Scientist: The target is a DUF1579 domain-containing protein from Bacteroidota.

Target sequence: MKKMYTLALLAVGMLSFNANAQTEEEKAWMAYMTPGQQHQLLAEETGNWDCEMKFWMVPGAPPETYKSVADIKMVMGGRYQESRYSGSMMGMPFEGLSTVAYDNAAKKFISTWVDNMGTGMMVMYGNLSKDGKTITFNGEMTDPMTGKPCKVREVYTIVDKNTRKLEMFDTKDGKEVKSMEIVMKRRA

Starting minibinder: SEEKEELKRYIRMAEEMMDAESVKELLHRLLGVKFDGDNIIINMTDQKSLDLLRYAVDFMLRYFGRQ

Computed backbone of the complex, before any changes:
Amino acid sequence: MKKMYTLALLAVGMLSFNANAQTEEEKAWMAYMTPGQQHQLLAEETGNWDCEMKFWMVPGAPPETYKSVADIKMVMGGRYQESRYSGSMMGMPFEGLSTVAYDNAAKKFISTWVDNMGTGMMVMYGNLSKDGKTITFNGEMTDPMTGKPCKVREVYTIVDKNTRKLEMFDTKDGKEVKSMEIVMKRRA
Amino acid sequence: SEEKEELKRYIRMAEEMMDAESVKELLHRLLGVKFDGDNIIINMTDQKSLDLLRYAVDFMLRYFGRQ
Repeated sequence: MKKMYTLALLAVGMLSFNANAQTEEEKAWMAYMTPGQQHQLLAEETGNWDCEMKFWMVPGAPPETYKSVADIKMVMGGRYQESRYSGSMMGMPFEGLSTVAYDNAAKKFISTWVDNMGTGMMVMYGNLSKDGKTITFNGEMTDPMTGKPCKVREVYTIVDKNTRKLEMFDTKDGKEVKSMEIVMKRRA
Repeated sequence: SEEKEELKRYIRMAEEMMDAESVKELLHRLLGVKFDGDNIIINMTDQKSLDLLRYAVDFMLRYFGRQ
């Protein structure tokens, strides 16, 4: 009797999740798991890119320019974009790794960055513009001297099929200043 | 001054964490800092110029100084 009553309670509980409730939960889970248009947008960047990087180390002065290359691919069944960067900066070898996600439930892009020059990870969150050409990311960079976060804003622009532009803006004393720009050109 | 000595310490740190010749060349070219052997010579006296030097050294340490 207790076993049958326990099983009946489980069955009634399952039936109390009526077909509409189970359907709505199944729809939400399927939407969360399934790559969509934003993942296809990321996939369009697959390939190799030549990068020209500019750093405004002194406000009002011309930027310092460096070169790198990026290798971009989709992983995990087209759900995540991985990008590997390599080059030279300030006379030193450089490599970096970026992962970009689009969380279908949160409806946000998520970008992470790690490199051979630190032990931290930069995490940024962004939204696609209504015209589909710009993603504005907001996040933080750790100041290695203090261990405290510094706010950064990144504007990622889809210029055309073969050209991307990334602009970084640091906030210092309540003012935003452009700190970095990357122009990426697809290799033939 | 005390600020200049602090800035010299940060410049020495940048030299240790990055390619020292690249750091010296950049600070000399953009900000007029002179390097005479182990001596760092900061000739500027106005606060605006010292703030630019601080910004540049902080920038280098933040973006490149993890090596």

Colleague: All structures and binding outcomes here are computed, not measured.

Scientist: Does D58E/F59L in the binder favour binding? In helix 3, D58 pairs with target K172 but lies near the like-charged D143, while F59 contacts target F55, W56, M57 and S179.

Colleague: It disfavours predicted binding, and no reliable pose emerges. Leucine may cover that surface less well than a flat ring, though either replacement could be responsible.

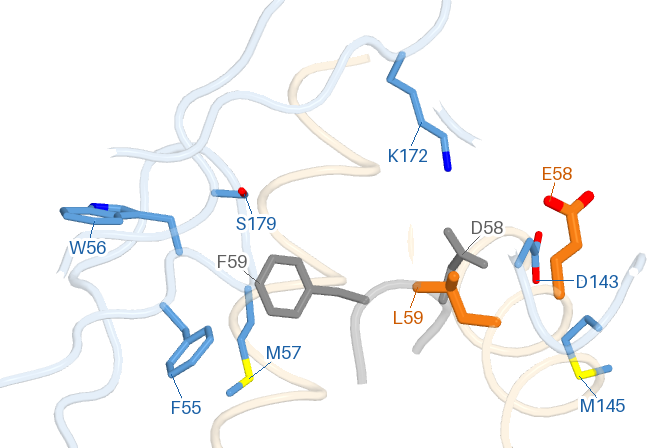
D58E/F59L overlaid on the earlier pose near target F55, W56 and K172, with old side chains gray, new ones orange and target residues blue. Dashes in these pictures mark polar contacts in a single prediction; the discussion ignores those that don't recur across predictions.

Scientist: What does L26M/L31V do to the complex? In helix 2, L26 touches target M57, E64 and M90, and L31 touches target V58.

Colleague: Nothing notable to its predicted strength, though the pose is uncertain. Both positions stay hydrophobic, which may explain the tolerance. The starting sequence remains the working design.

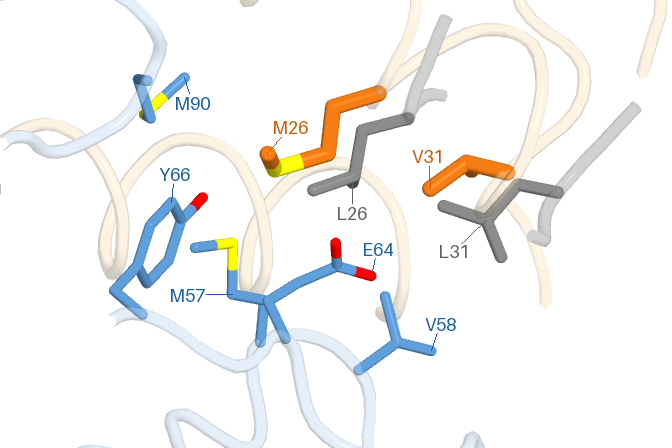
L26M/L31V near target M57, V58 and M90.

Scientist: How does Y55L compare with the working design? Y55 lies against target M57, P59 and K172.

Colleague: Its predicted affinity falls short, with no dependable pose. This replacement stands alone, so tyrosine itself seems to matter, probably because its broad ring can rest against proline and lysine's aliphatic stem.

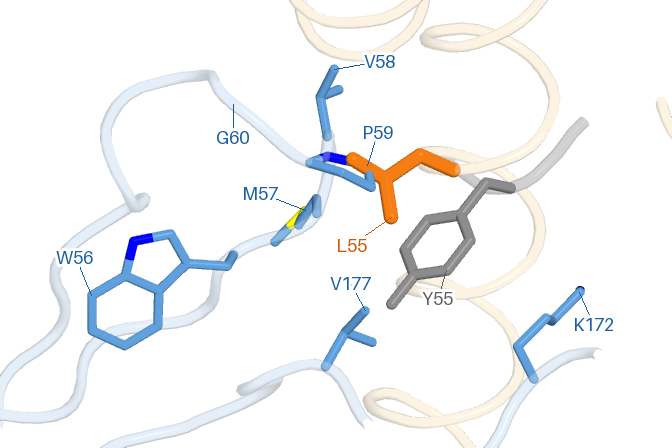
Y55L overlaid on the earlier pose near target M57, P59 and K172.

Scientist: Does M13F/L52V help or hinder binding? M13, in helix 1, has no persistent target contact, while L52 meets target P59.

Colleague: It is predicted to hinder it, and the placement is unresolved. Valine may be too short to reach the target, or phenylalanine may disturb the binder's own packing.

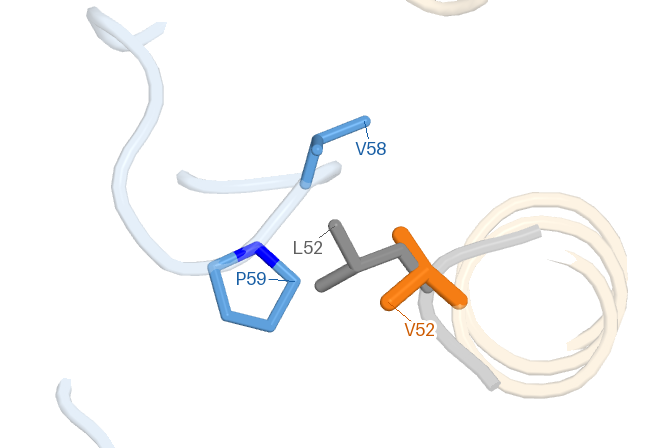
L52V beside target V58 and P59.

Scientist: What does E15L/D19N do to the complex's strength? E15 makes no lasting target contact, and D19, in a loop, touches target G91 and M92.

Colleague: It strengthens the modelled complex and becomes the working design. L15 stays off the interface, and N19 touches target G91. Shedding negative charge near this uncharged loop might help, but the contacts don't explain the gain.

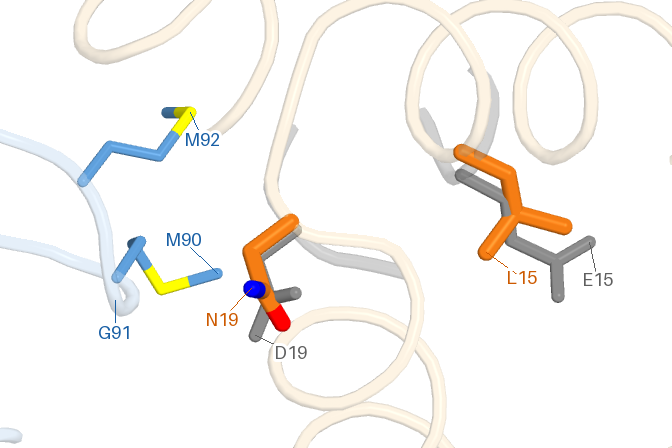
E15L/D19N with target M90, G91 and M92.

Scientist: How does L26Y/D58R compare? L26 still meets target M57, E64 and M90, while D58 now sits near target D143 and against M145.

Colleague: It trails in predicted affinity and finds no convincing pose. Arginine might complement target D143 but repel nearby K172, and tyrosine may be too bulky at 26.

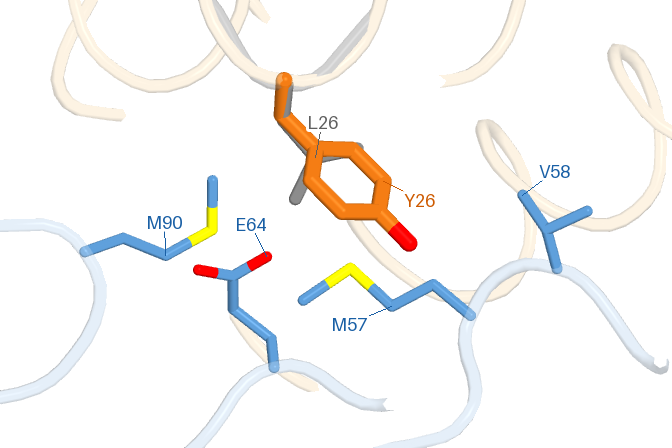
L26Y near target M57, E64 and M90.

Scientist: Does F64I/R66F favour binding? F64 nestles among target F55, M57, M89, M90 and M117, while R66 only grazes the loop around target G118, and P144.

Colleague: Predicted binding is about unchanged, so it isn't kept. I64 retains only target M90 and M117, F66 meets target G118 and P144, and binder Y55 gains a hydrogen bond to target D170. Gains and losses may cancel.

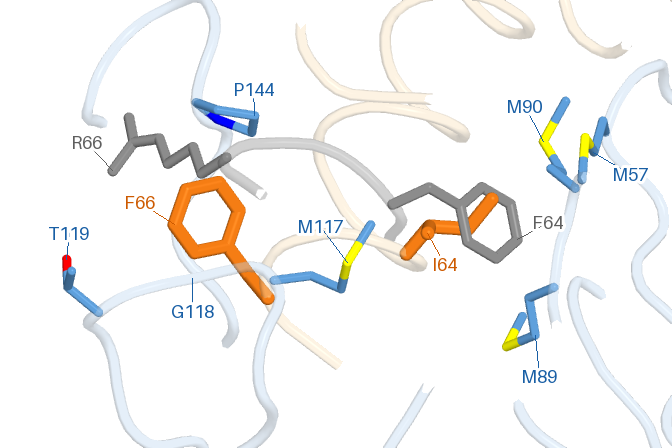
F64I/R66F with target M90, M117, G118 and P144.

Scientist: What does M17I/L31Q do? M17 just brushes target M92, and L31 rests on target V58.

Colleague: It weakens the predicted complex, leaving the pose in doubt. A polar amide probably suits target V58 less than leucine or valine does, although β-branched isoleucine could also strain helix 1.

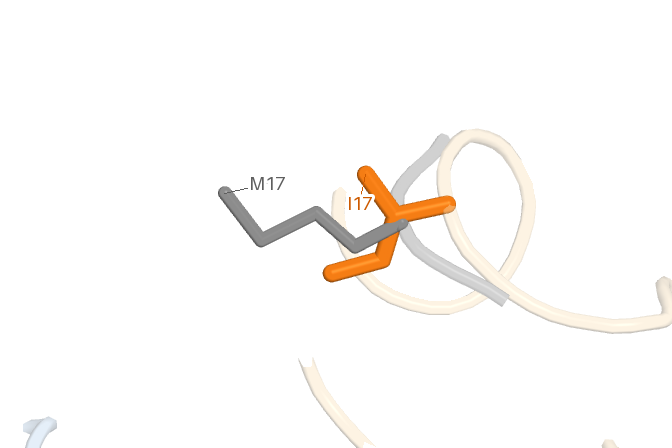
M17I, with no target residue close enough to draw.

Scientist: How does A56M measure up? A56, in helix 3, scarcely reaches target M57 and V58.

Colleague: It outperforms the working design in predicted affinity and takes its place. M56 packs against both residues, so the longer, flexible side chain probably fills a hydrophobic gap. That apparently outweighs binder M18 losing target M92 and binder R62 losing target M141.

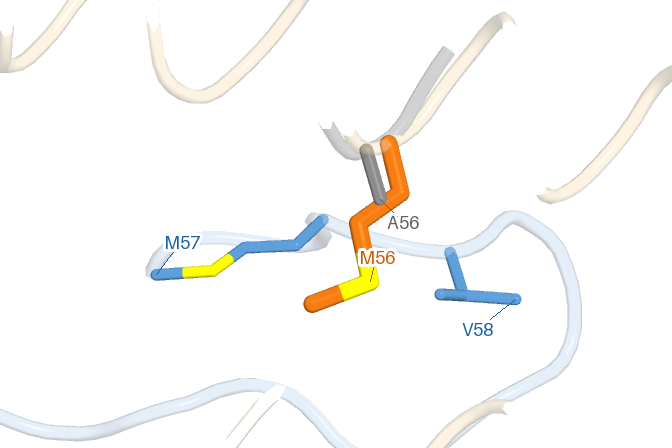
A56M beside target M57 and V58.

Scientist: Does S22D/L52E favour binding? S22 touches target M90 and hydrogen-bonds to its backbone, while L52 now contacts target V58 and P59.

Colleague: It strongly disfavours predicted binding, with no credible pose. Aspartate cannot donate a hydrogen bond as serine can, and glutamate puts charge against a nonpolar patch. Either could be costly.

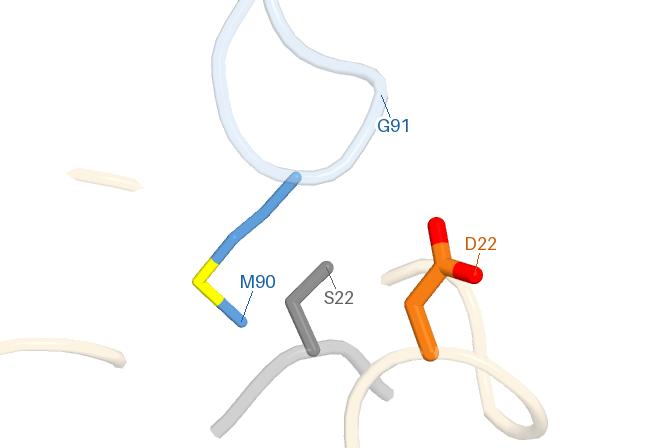
S22D beside target M90 and G91.

Scientist: What does F64L/R66Y do to the complex? F64 still occupies the cluster of target F55 and methionines, and R66 touches target G118.

Colleague: It weakens it in the prediction. L64 keeps the cluster except target M117, while Y66 contacts target N116 and M117, bonding backbone to backbone with the latter. Binder Y55 gains a hydrogen bond to target D170, and binder L52 loses target P59. These contacts don't show why it fares worse than F64I/R66F.

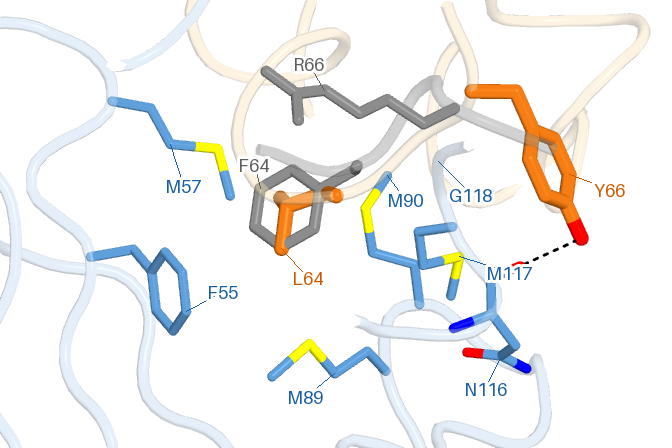
F64L/R66Y with target F55, M89, N116 and M117.

Scientist: How does L26R/F59Y compare? L26 lies against target M57, E64 and M90, and F59 against target F55, W56, M57 and S179.

Colleague: It falls far short in predicted affinity, without a trustworthy pose. Arginine could pair with target E64, but would bring charge between methionines. Tyrosine keeps the ring, yet its hydroxyl may lack room.

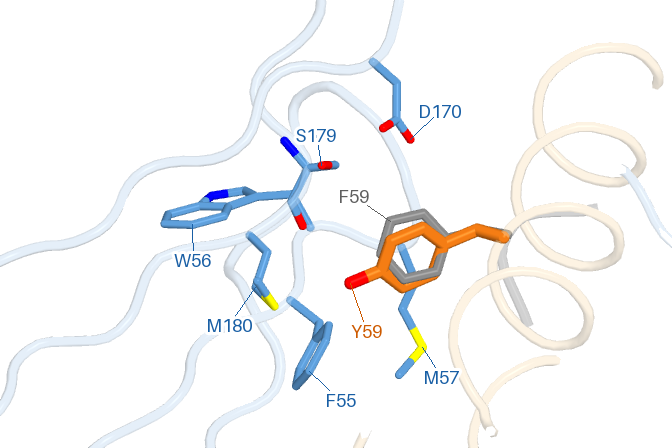
F59Y overlaid on the earlier pose near target F55, W56 and S179.

Scientist: Does L26V/L61F help or hinder? L26 has those same neighbours, and L61 touches target M145.

Colleague: It helps predicted binding and becomes the working design. V26 retains only target M90, and F61 stays on target M145. Binder D58 moves from target D143 to a salt bridge with K172, while binder L52 loses target P59 and binder F64 loses target M117. A ring against methionine may be favourable, but neither replacement can claim the gain alone.

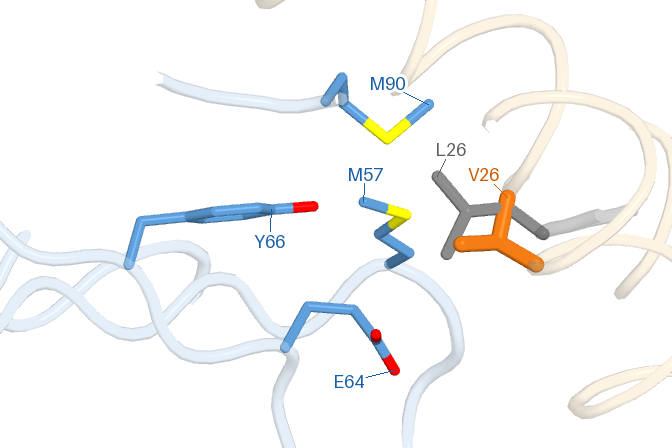
L26V near target M57, E64 and M90.

Scientist: What does F59P/Y63K do? F59 keeps its site by target W56. Y63 contacts target F55 and M141 and hydrogen-bonds to target D170 and S179.

Colleague: It greatly weakens the modelled complex, and no clear pose survives. Proline probably disrupts helix 3, and lysine, though opposite in charge to target D170, cannot reproduce a ring's packing.

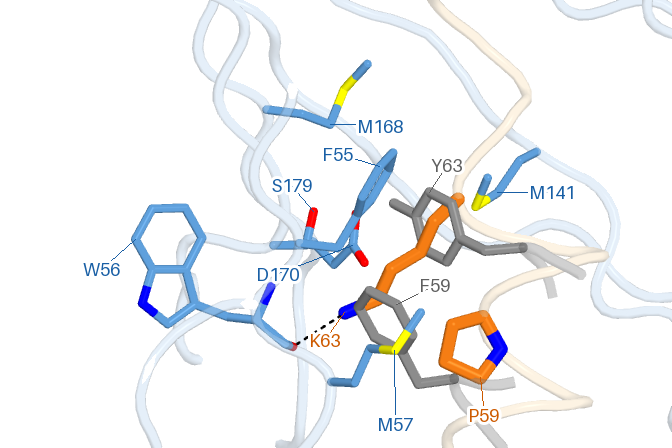
F59P/Y63K near target F55, W56, M141 and D170.

Scientist: How does L30Q/R66G compare? L30 touches target V58 and E64, while R66 skims target N116, M117 and G118.

Colleague: It comes out ahead in predicted affinity and is the new working design. Q30 hydrogen-bonds to target E64 and the backbone of P62, and G66 bonds to target M117's backbone. Binder N19 and V26 regain target G91 and E64 respectively, though binder D58 drifts from target K172 back toward D143. An amide plausibly suits this polar edge, and glycine may ease the backbone's approach, but their shares are unknown.

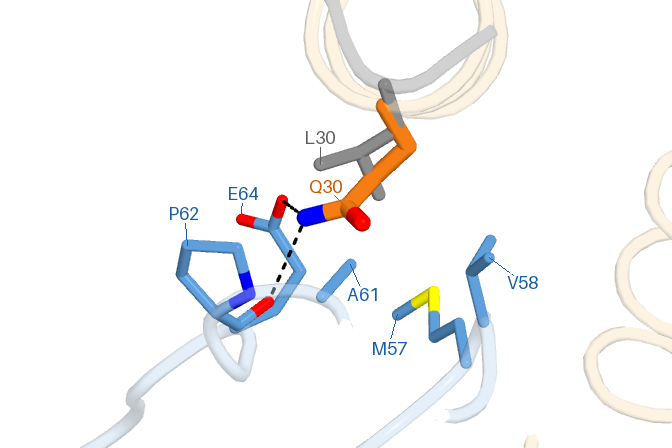
L30Q near target V58, P62 and E64.

Scientist: Does V26R/F59L favour binding? V26 now contacts target M57, E64 and M90, and F59 still meets target F55, W56, M57 and S179.

Colleague: It heavily disfavours predicted binding, and the pose is unreliable. Both replacements appeared in earlier losing pairs, suggesting that charge at 26, loss of the ring at 59, or both are poorly tolerated.

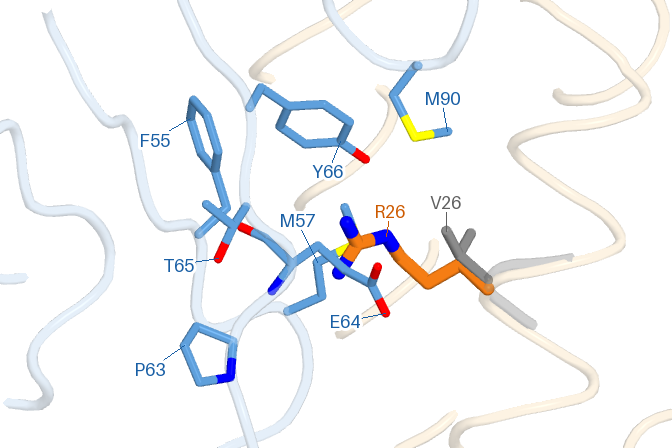
V26R overlaid on the earlier pose near target M57, E64 and M90.

Scientist: What does L31S/Y55I do to the complex? L31 touches target V58, and Y55 touches target M57, P59 and K172.

Colleague: It weakens the predicted complex sharply, with no settled pose. Isoleucine, like leucine earlier, lacks tyrosine's flat face, and serine probably leaves target V58 poorly covered.

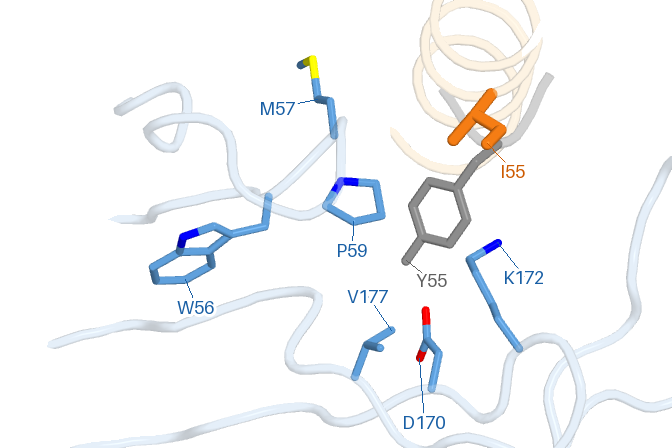
Y55I near target M57, P59 and K172.

Scientist: How does N39D/Q67R compare? N39, on a strand, has no stable target contact. Q67 touches target M141 and hydrogen-bonds to the backbone of T142.

Colleague: It closely matches the working design in predicted affinity and isn't kept. D39 stays off the interface, while R67 contacts target M92 instead, suggesting an adaptable tail.

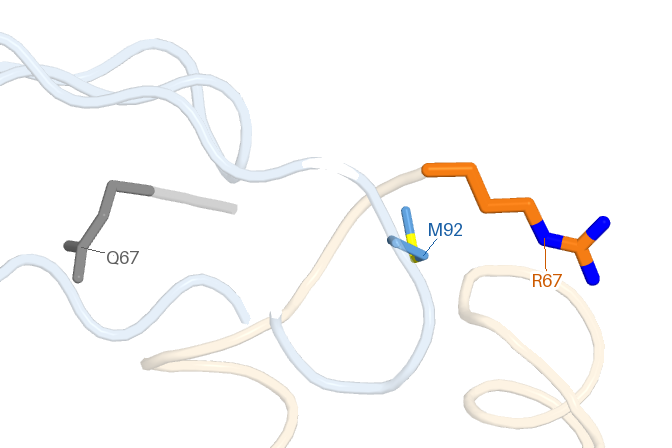
Q67R beside target M92, with the old binder overlaid on the new pose.

Scientist: Which design is best overall?

Colleague: The one carrying E15L/D19N/L26V/L30Q/A56M/L61F/R66G. It is predicted to bind far better than the start, with a confidently modelled interface.

Final sequence: SEEKEELKRYIRMALEMMNAESVKEVLHRQLGVKFDGDNIIINMTDQKSLDLLRYMVDFMFRYFGGQ

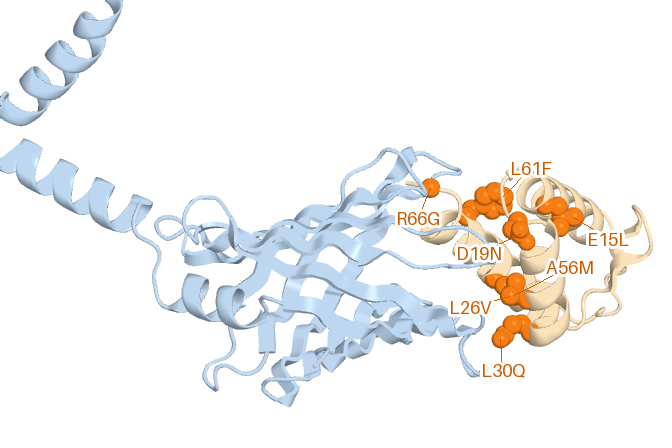
The final complex, with the target pale blue, the binder pale orange and side chains that differ from the start as orange spheres.

Scientist: What does this target want from a binder?

Colleague: The predictions favour aromatic and hydrophobic side chains from helix 3 against its methionine-rich surface. Binder Y55 lies on target M57, P59 and K172, while binder F59, Y63 and F64 surround target F55, with Y63 also hydrogen-bonding to S179. Binder M56 covers target M57 and V58, and binder F61 meets target M145. The clearest evidence is for tyrosine at 55 and methionine at 56, since only those positions were changed alone.

Around that core, they favour modestly sized hydrophobic residues at binder positions 26, 31 and 52, and polar groups with partners: binder S22 with the backbone of target M90 and G91, binder R29 and Q30 with target E64, and binder R62 with target D170. Glycine at 66 accommodates a backbone bond to target M117.

They argue against aliphatic replacements at 55 and, less certainly because the changes came in pairs, against replacing F59 or Y63, putting charge at 22, 26 or 52, or making 31 polar.